# Fitting a nanobody to an SCP2 domain

Our target is an SCP2 sterol-binding domain-containing protein from Acidimicrobiia. The site is a helical stretch that mixes hydrophobic and charged side chains, together with the loops around it.

Here is the target: MPKYLSEEWLDLHQELGSRLPEVEGVTAVVEQVVPGSPEGEVRYAVSYRDGQVVAATPGAADDPDVSLTTKYVDAVKLLNGDLDANAEFMSGRMKVAGSTGKLLGVLALQKTPGYEAFRKELAEATEV

And here is the starting nanobody: EVQLVESGGGLVQAGGSLRLSCVASGITIEGDTLAWYRQPPGNERDWVATIDDDLKLYADSVKGRFTVSRDNAKNTLYLQMNSLEPEDTATYYCWDEDNDIWGQGTLVTVSS

The two are predicted to dock like this:
């Protein structure tokens, strides 16, 4: 099983995310900044086109639409379904830079049954 | 003044046990993400363990031997270290991620 946030994990994220149902208009490059991981601060980017993941790449994004900062323990809880992404956004535990409009589209995607199935499959295949 | 102060380090023989404490003052640690790191002599700082509410995470090298815990009433984070190995020799630091405060460190030396 790939380690969470590894390159192998990003490949899995992309593979599974490419099978998401289409959701028109959810198109964004989302940078993820994860401080407090076993490897320190980790950055990666997830690119969406109409609700499907078209890329998941290690490292800082070149000109992301939105950049999200979520500490590692919260990212683990989100992956495992133990936290709600909207609640983390509203509480300020998730810091946002860039397009709030693009973020809201991604958050709405995350509430769909198709995304929930994707999240569960990814979580079951992830070593934390 | 806000600070974290580690204690409980020392010299111990391989196979032995130690319990480290990290006492916080000037802040309340309840609800915070807290971690232990260690820096072996001449090496980079390595992550050891993290605690956030009921979530406990451990580095592979310490799983099954180390236990992180906290006592909110005493505002204290603990690291119970069992079955110590010479490779565990390091300065151990506690960290409150939410406040971004580090302790000064406590030295653990494990002799063979």

Numbering runs sequentially along each chain, with no antibody scheme. Every structure and binding outcome you will meet is computed rather than measured.

At the start, the nanobody's CDR2 lays L55 and L57 against target Y72, V73, V76 and K77, while its D52 and D53 form salt bridges with that lysine. Binder T33, E97 and D98 gather around target K71. We compare each mutant with the current lead, the best design so far.

## The target's lysines and the helix surface

We begin with D52T in CDR2. It would seem that this substitution leaves predicted affinity far lower. Aspartate touches target V73 and pairs with K77, despite the nearby acid D74; with threonine, the nanobody has no reliable placement. The negative charge probably matters here.

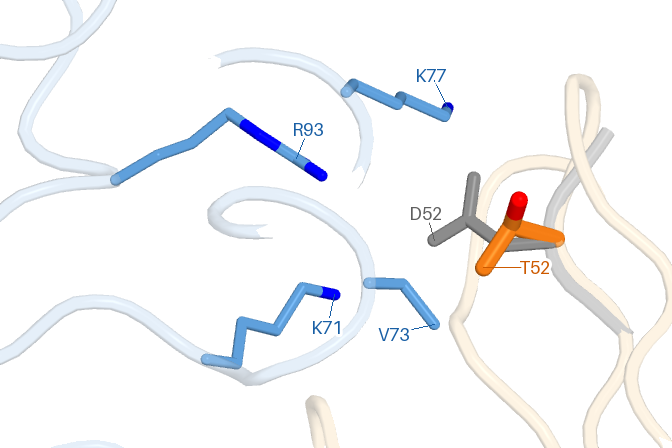
D52T overlaid on the earlier pose, with the old side chain gray, the new one orange, and target K71, V73, K77 and R93 blue. In every panel, a dashed line is a polar contact in that particular model; the text goes by what most predictions agree on, which may be fewer bonds.

In the mutant with I29F in CDR1 and E97Q in CDR3, predicted recognition of the target improves. Neither residue at 29 makes steady contact, and glutamine rests against target K71 as glutamate did, so these contacts do not explain the gain. Both substitutions enter the current lead.

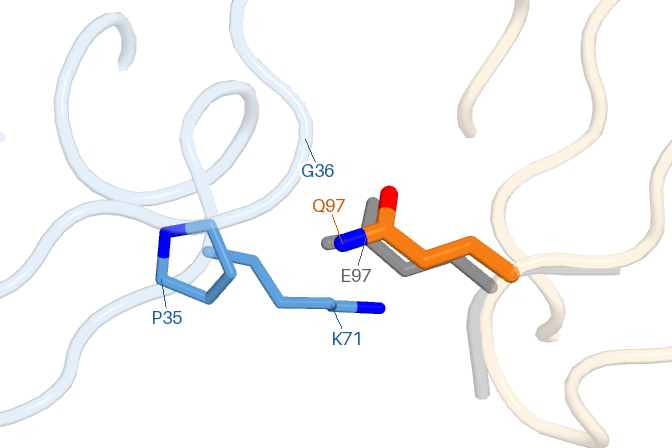
E97Q beside target P35, G36 and K71.

Against that lead, the CDR2 mutant L55Y wins on predicted affinity, and we keep it. Leucine lay across target V73, V76 and K77; tyrosine lies against K77 and D82 and hydrogen-bonds to N80 and D82. Its reach and hydroxyl plausibly suit this polar edge. Meanwhile, binder D52 gains a salt bridge to target R93, and binder D53 loses its bridge to K77.

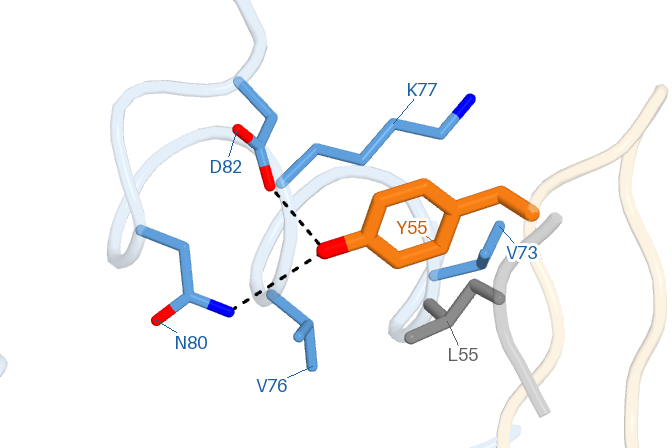
L55Y with target V73, V76, K77, N80 and D82.

For G31A in CDR1 with D52E, predicted affinity holds about steady, and the lead stays. Alanine loses glycine's glancing contact with target R93. Glutamate bridges target K71 and K77, where aspartate bridged K77 and R93, suggesting that either acid can find partners.

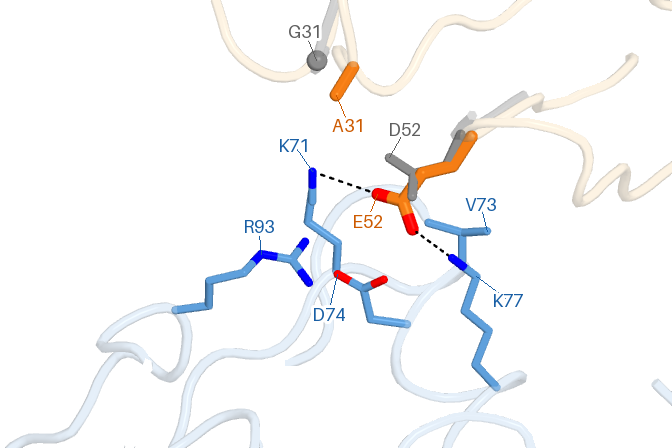
D52E and G31A near target K71, V73, D74, K77 and R93.

## The hydrophobic patch and its rim

It would seem that L57F, in CDR2, leaves modelled affinity far lower. The ring keeps leucine's contacts with target Y72, V73 and V76 and adds V128. However, binder Y55 loses its hydrogen bond to target N80, and D52 trades target R93 for K71. The extra bulk may shift the loop.

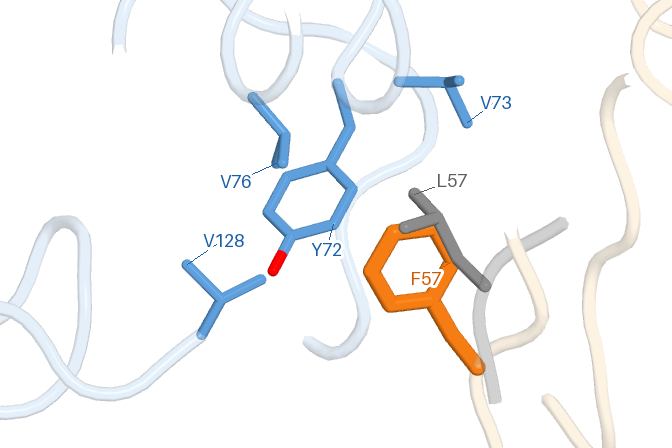
L57F among target Y72, V73, V76 and V128.

In the D52G and Y55L mutant, predicted recognition is far poorer than in the current lead. No dependable complex emerges. The acid that paired with target K77 and R93 disappears along with the tyrosine that reached N80 and D82, so we cannot divide the blame.

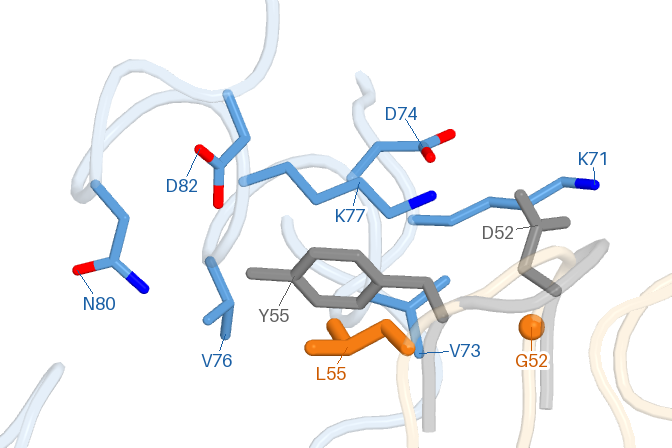
Y55L and D52G with target K71, V73, K77, N80 and D82.

Against the current lead, Y55L with Q97E loses on predicted affinity. Leucine touches only target V73, giving up the hydrogen bonds to N80 and D82. Glutamate stays against target K71 but lacks glutamine's hydrogen bond to the P35 backbone. Either loss could contribute.

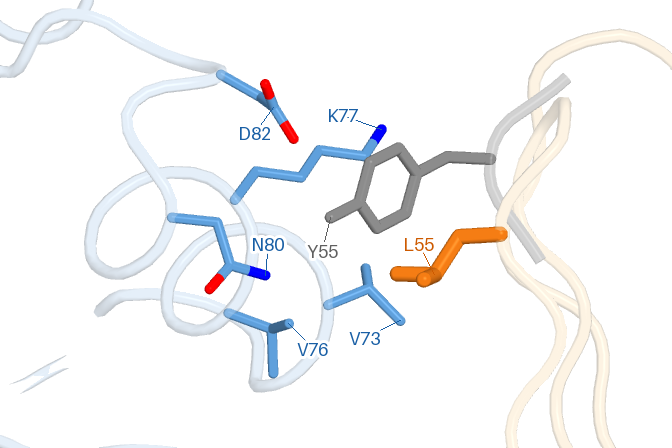
Y55L beside target V73, V76, K77, N80 and D82.

For T33G in CDR1 with Y55W, computed affinity declines sharply, and the nanobody's position becomes uncertain. Glycine removes the side chain that touched and hydrogen-bonded to target K71, while tryptophan brings a larger ring without tyrosine's hydroxyl. Their effects cannot be separated.

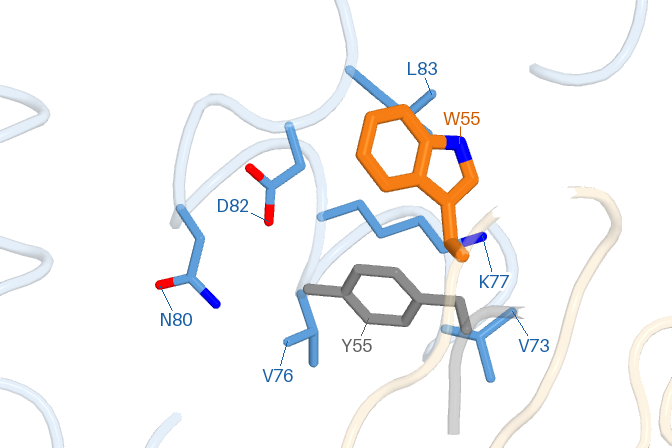
Y55W near target V73, V76, K77, N80, D82 and L83.

It would seem that T50V in CDR2, together with Q97E, leaves predicted affinity higher. Threonine only grazed target V73, whereas valine settles against it, plausibly because a methyl suits that surface better than a hydroxyl. Binder W47 and Y55 gain contacts with target Y72 and V73, respectively. Glutamate still touches target K71, though the hydrogen bonds to P35 and N80 go. The pair shares the credit, and this mutant becomes the current lead.

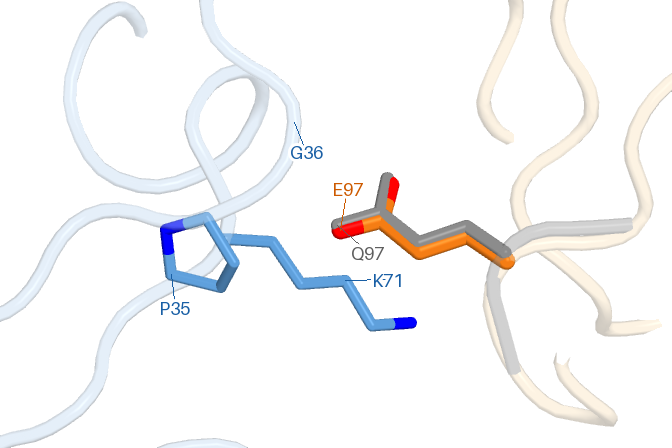
Q97E next to target P35, G36 and K71.

## The charged residues around target V73

In the D52S mutant, predicted recognition is far poorer. Aspartate bridged target K77 and R93; with serine, no convincing binding arrangement appears. As with threonine, a neutral hydroxyl seems unable to stand in for the charge.

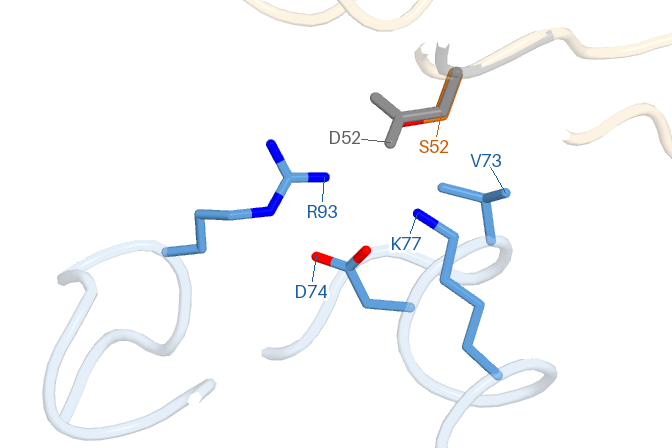
D52S overlaid on the earlier pose, with target V73, D74, K77 and R93.

Against the current lead, T33W with L57R loses heavily on predicted affinity. The complex cannot be placed reliably. Tryptophan may crowd target K71, where threonine hydrogen-bonded, and arginine brings a charge to where leucine covered target Y72, V73 and V76.

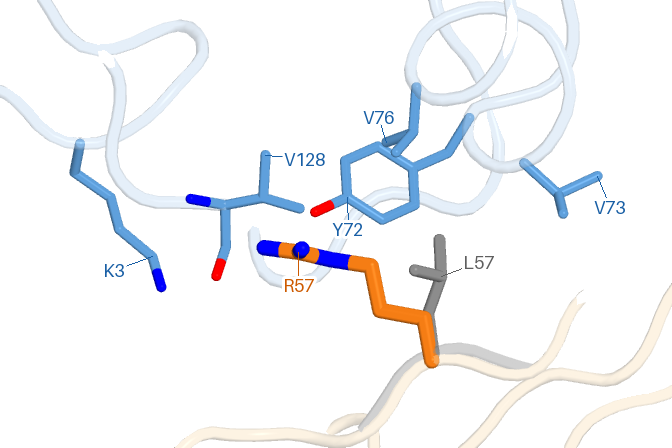
L57R overlaid on the earlier pose, with target K3, Y72, V73, V76 and V128.

For D52E with L57V, expected affinity holds roughly steady, so the lead is unchanged. Glutamate again keeps target K77 and exchanges R93 for K71. The smaller valine lets go of target V73 but retains Y72 and V76, and binder Y55 regains its hydrogen bond to target N80. These changes may balance out.

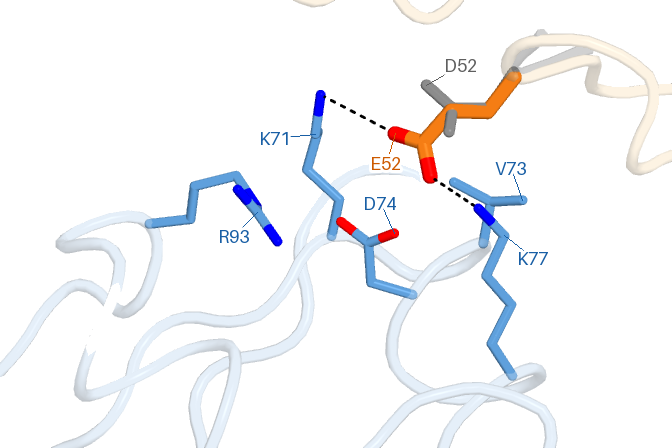
D52E among target K71, V73, D74, K77 and R93.

It would seem that D54T and Y55L, neighbours in CDR2, leave predicted affinity about where it was, and we adopt neither. Leucine gives up target D82 and lies on V73, V76 and K77. Threonine hydrogen-bonds to K77, where aspartate had no steady contact, perhaps offsetting the loss of tyrosine.

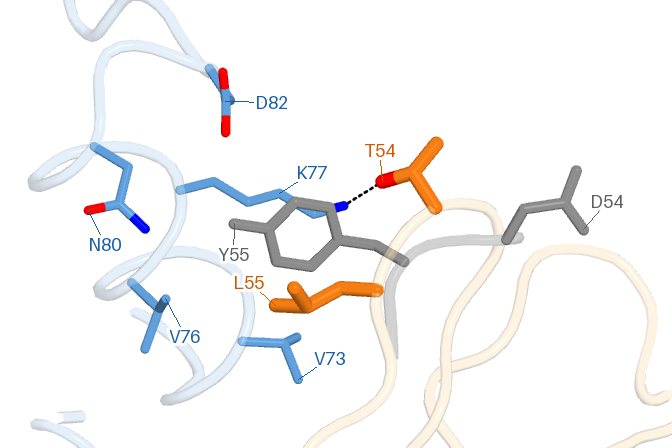
Y55L and D54T with target V73, V76, K77, N80 and D82.

In the T33W and D52W mutant, modelled recognition is far poorer, with no trustworthy complex. Two large rings replace the small side chains that engaged target K71, K77 and R93. Both crowding and the missing charge are plausible causes.

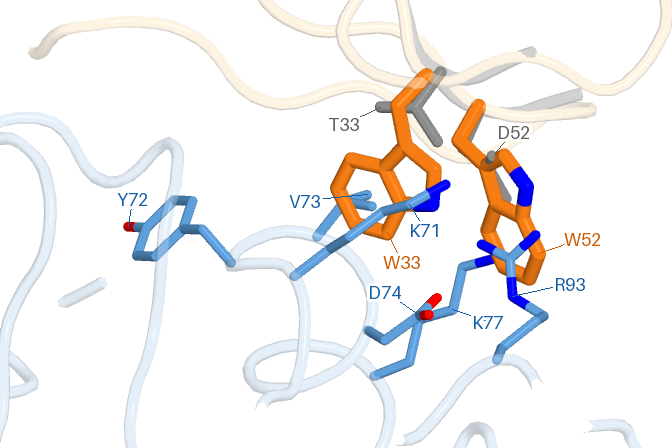
T33W and D52W overlaid on the earlier pose, with target K71, V73, K77 and R93.

## The helix face and neighbouring loops

Against the current lead, Y55Q with L57I loses badly on predicted affinity. No clear binding mode survives. Glutamine lacks the ring that lay against target V73, K77 and D82, and isoleucine branches closer to the backbone than leucine, which may alter the fit against target Y72, V73 and V76.

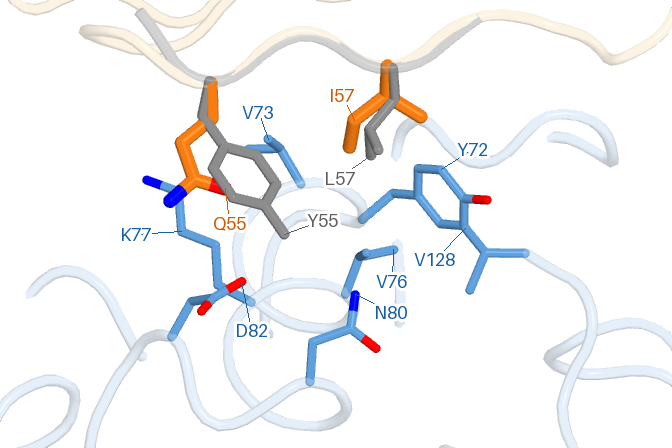
L57I and Y55Q overlaid on the earlier pose, with target Y72, V73, V76, K77 and D82.

For V50W with Y55H, computed affinity declines steeply, and the placement is again uncertain. Tryptophan may be too large for valine's spot against target V73, while histidine may fall short of tyrosine's hydrogen-bond partner, target D82.

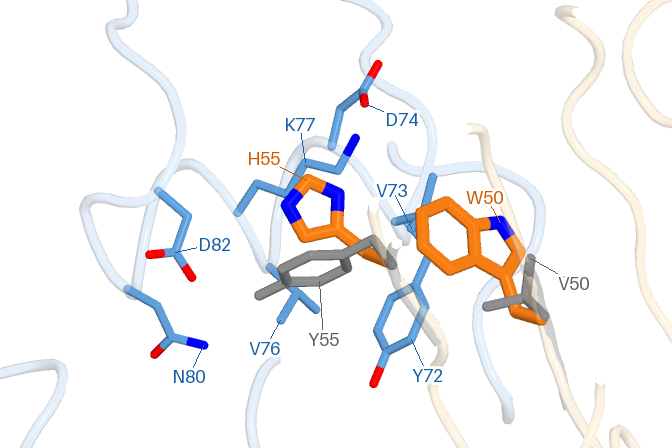
Y55H and V50W overlaid on the earlier pose, with target Y72, V73, K77, N80 and D82.

It would seem that Y55D, with W95Q in CDR3, leaves predicted affinity far lower. We get no reliable complex. Two aromatic contacts are removed, tyrosine's along the target helix and tryptophan's on target G36, and the new aspartate might also repel target D82.

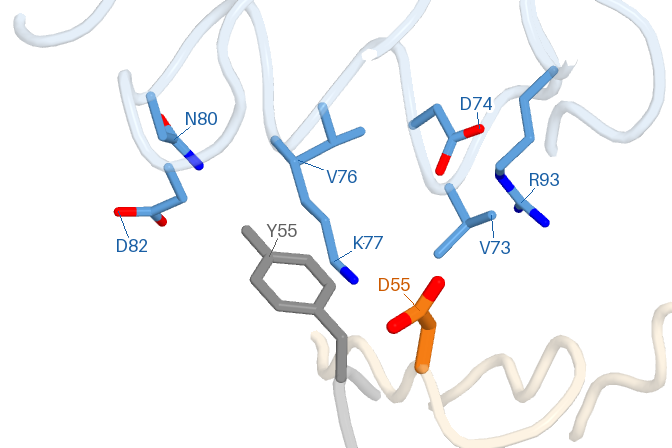
Y55D near target V73, D74, K77, N80, D82 and R93.

In the L57F mutant, now made on the lead carrying V50, predicted recognition is far poorer. Phenylalanine again adds target V128 to Y72, V73 and V76, but binder W47 loses target Y72, Y55 loses target V73, and D52 loses target R93. New salt bridges to the target's lysines apparently do not compensate.

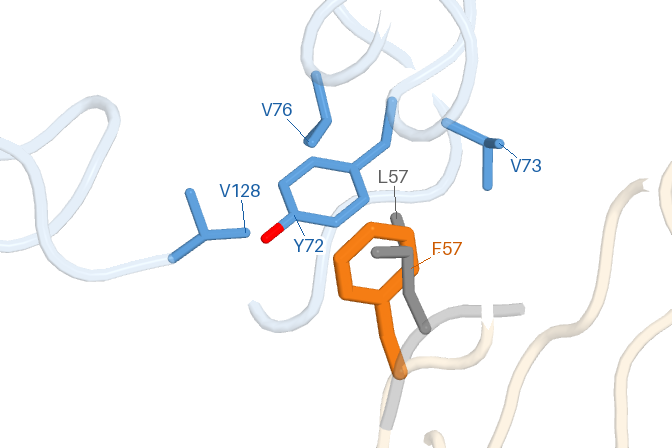
L57F against target Y72, V73, V76 and V128.

## The whole interface

The best design is the lead produced by T50V and Q97E, and it is predicted to bind far better than the start. It carries I29F, T50V and L55Y, with position 97 back at its original glutamate.

Here is its sequence: EVQLVESGGGLVQAGGSLRLSCVASGITFEGDTLAWYRQPPGNERDWVAVIDDDYKLYADSVKGRFTVSRDNAKNTLYLQMNSLEPEDTATYYCWDEDNDIWGQGTLVTVSS

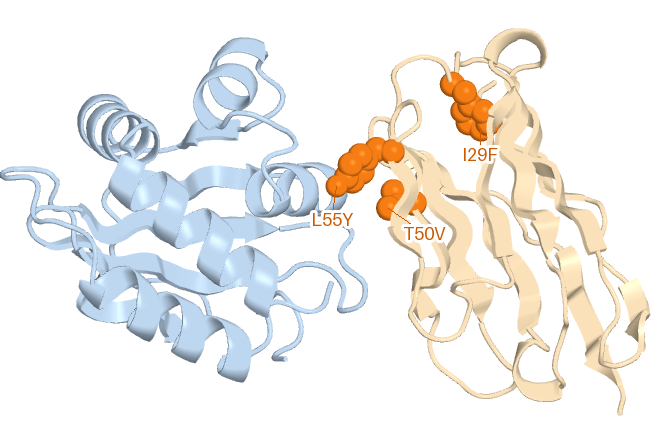
The final complex, with the target pale blue, the binder pale orange, and side chains that differ from the start as orange spheres.

So what does this target want? The predictions favor an acid at binder position 52, facing target K77 and its basic neighbours. Aspartate serves, and glutamate ties in both pairings tried. They also favor modest aliphatic side chains on the hydrophobic patch: leucine at 57 and, though never tested alone, valine at 50. At 55 they favor tyrosine, reaching target D82, although leucine keeps pace when accompanied by T54.

Around that core, the modelled binder holds target K71 with T33, E97 and D98, meets the target's G36 to P38 loop with W47 and W95, and pairs D60 with target K3, though their individual contributions remain unsettled.

The clearest things to avoid are a neutral residue at 52 and phenylalanine at 57. Tryptophan at 33 or 50 and arginine at 57 also look unfavorable, but only on the evidence of paired substitutions. And an extra contact can accompany weaker predicted binding, so always look at what the neighbouring residues give up.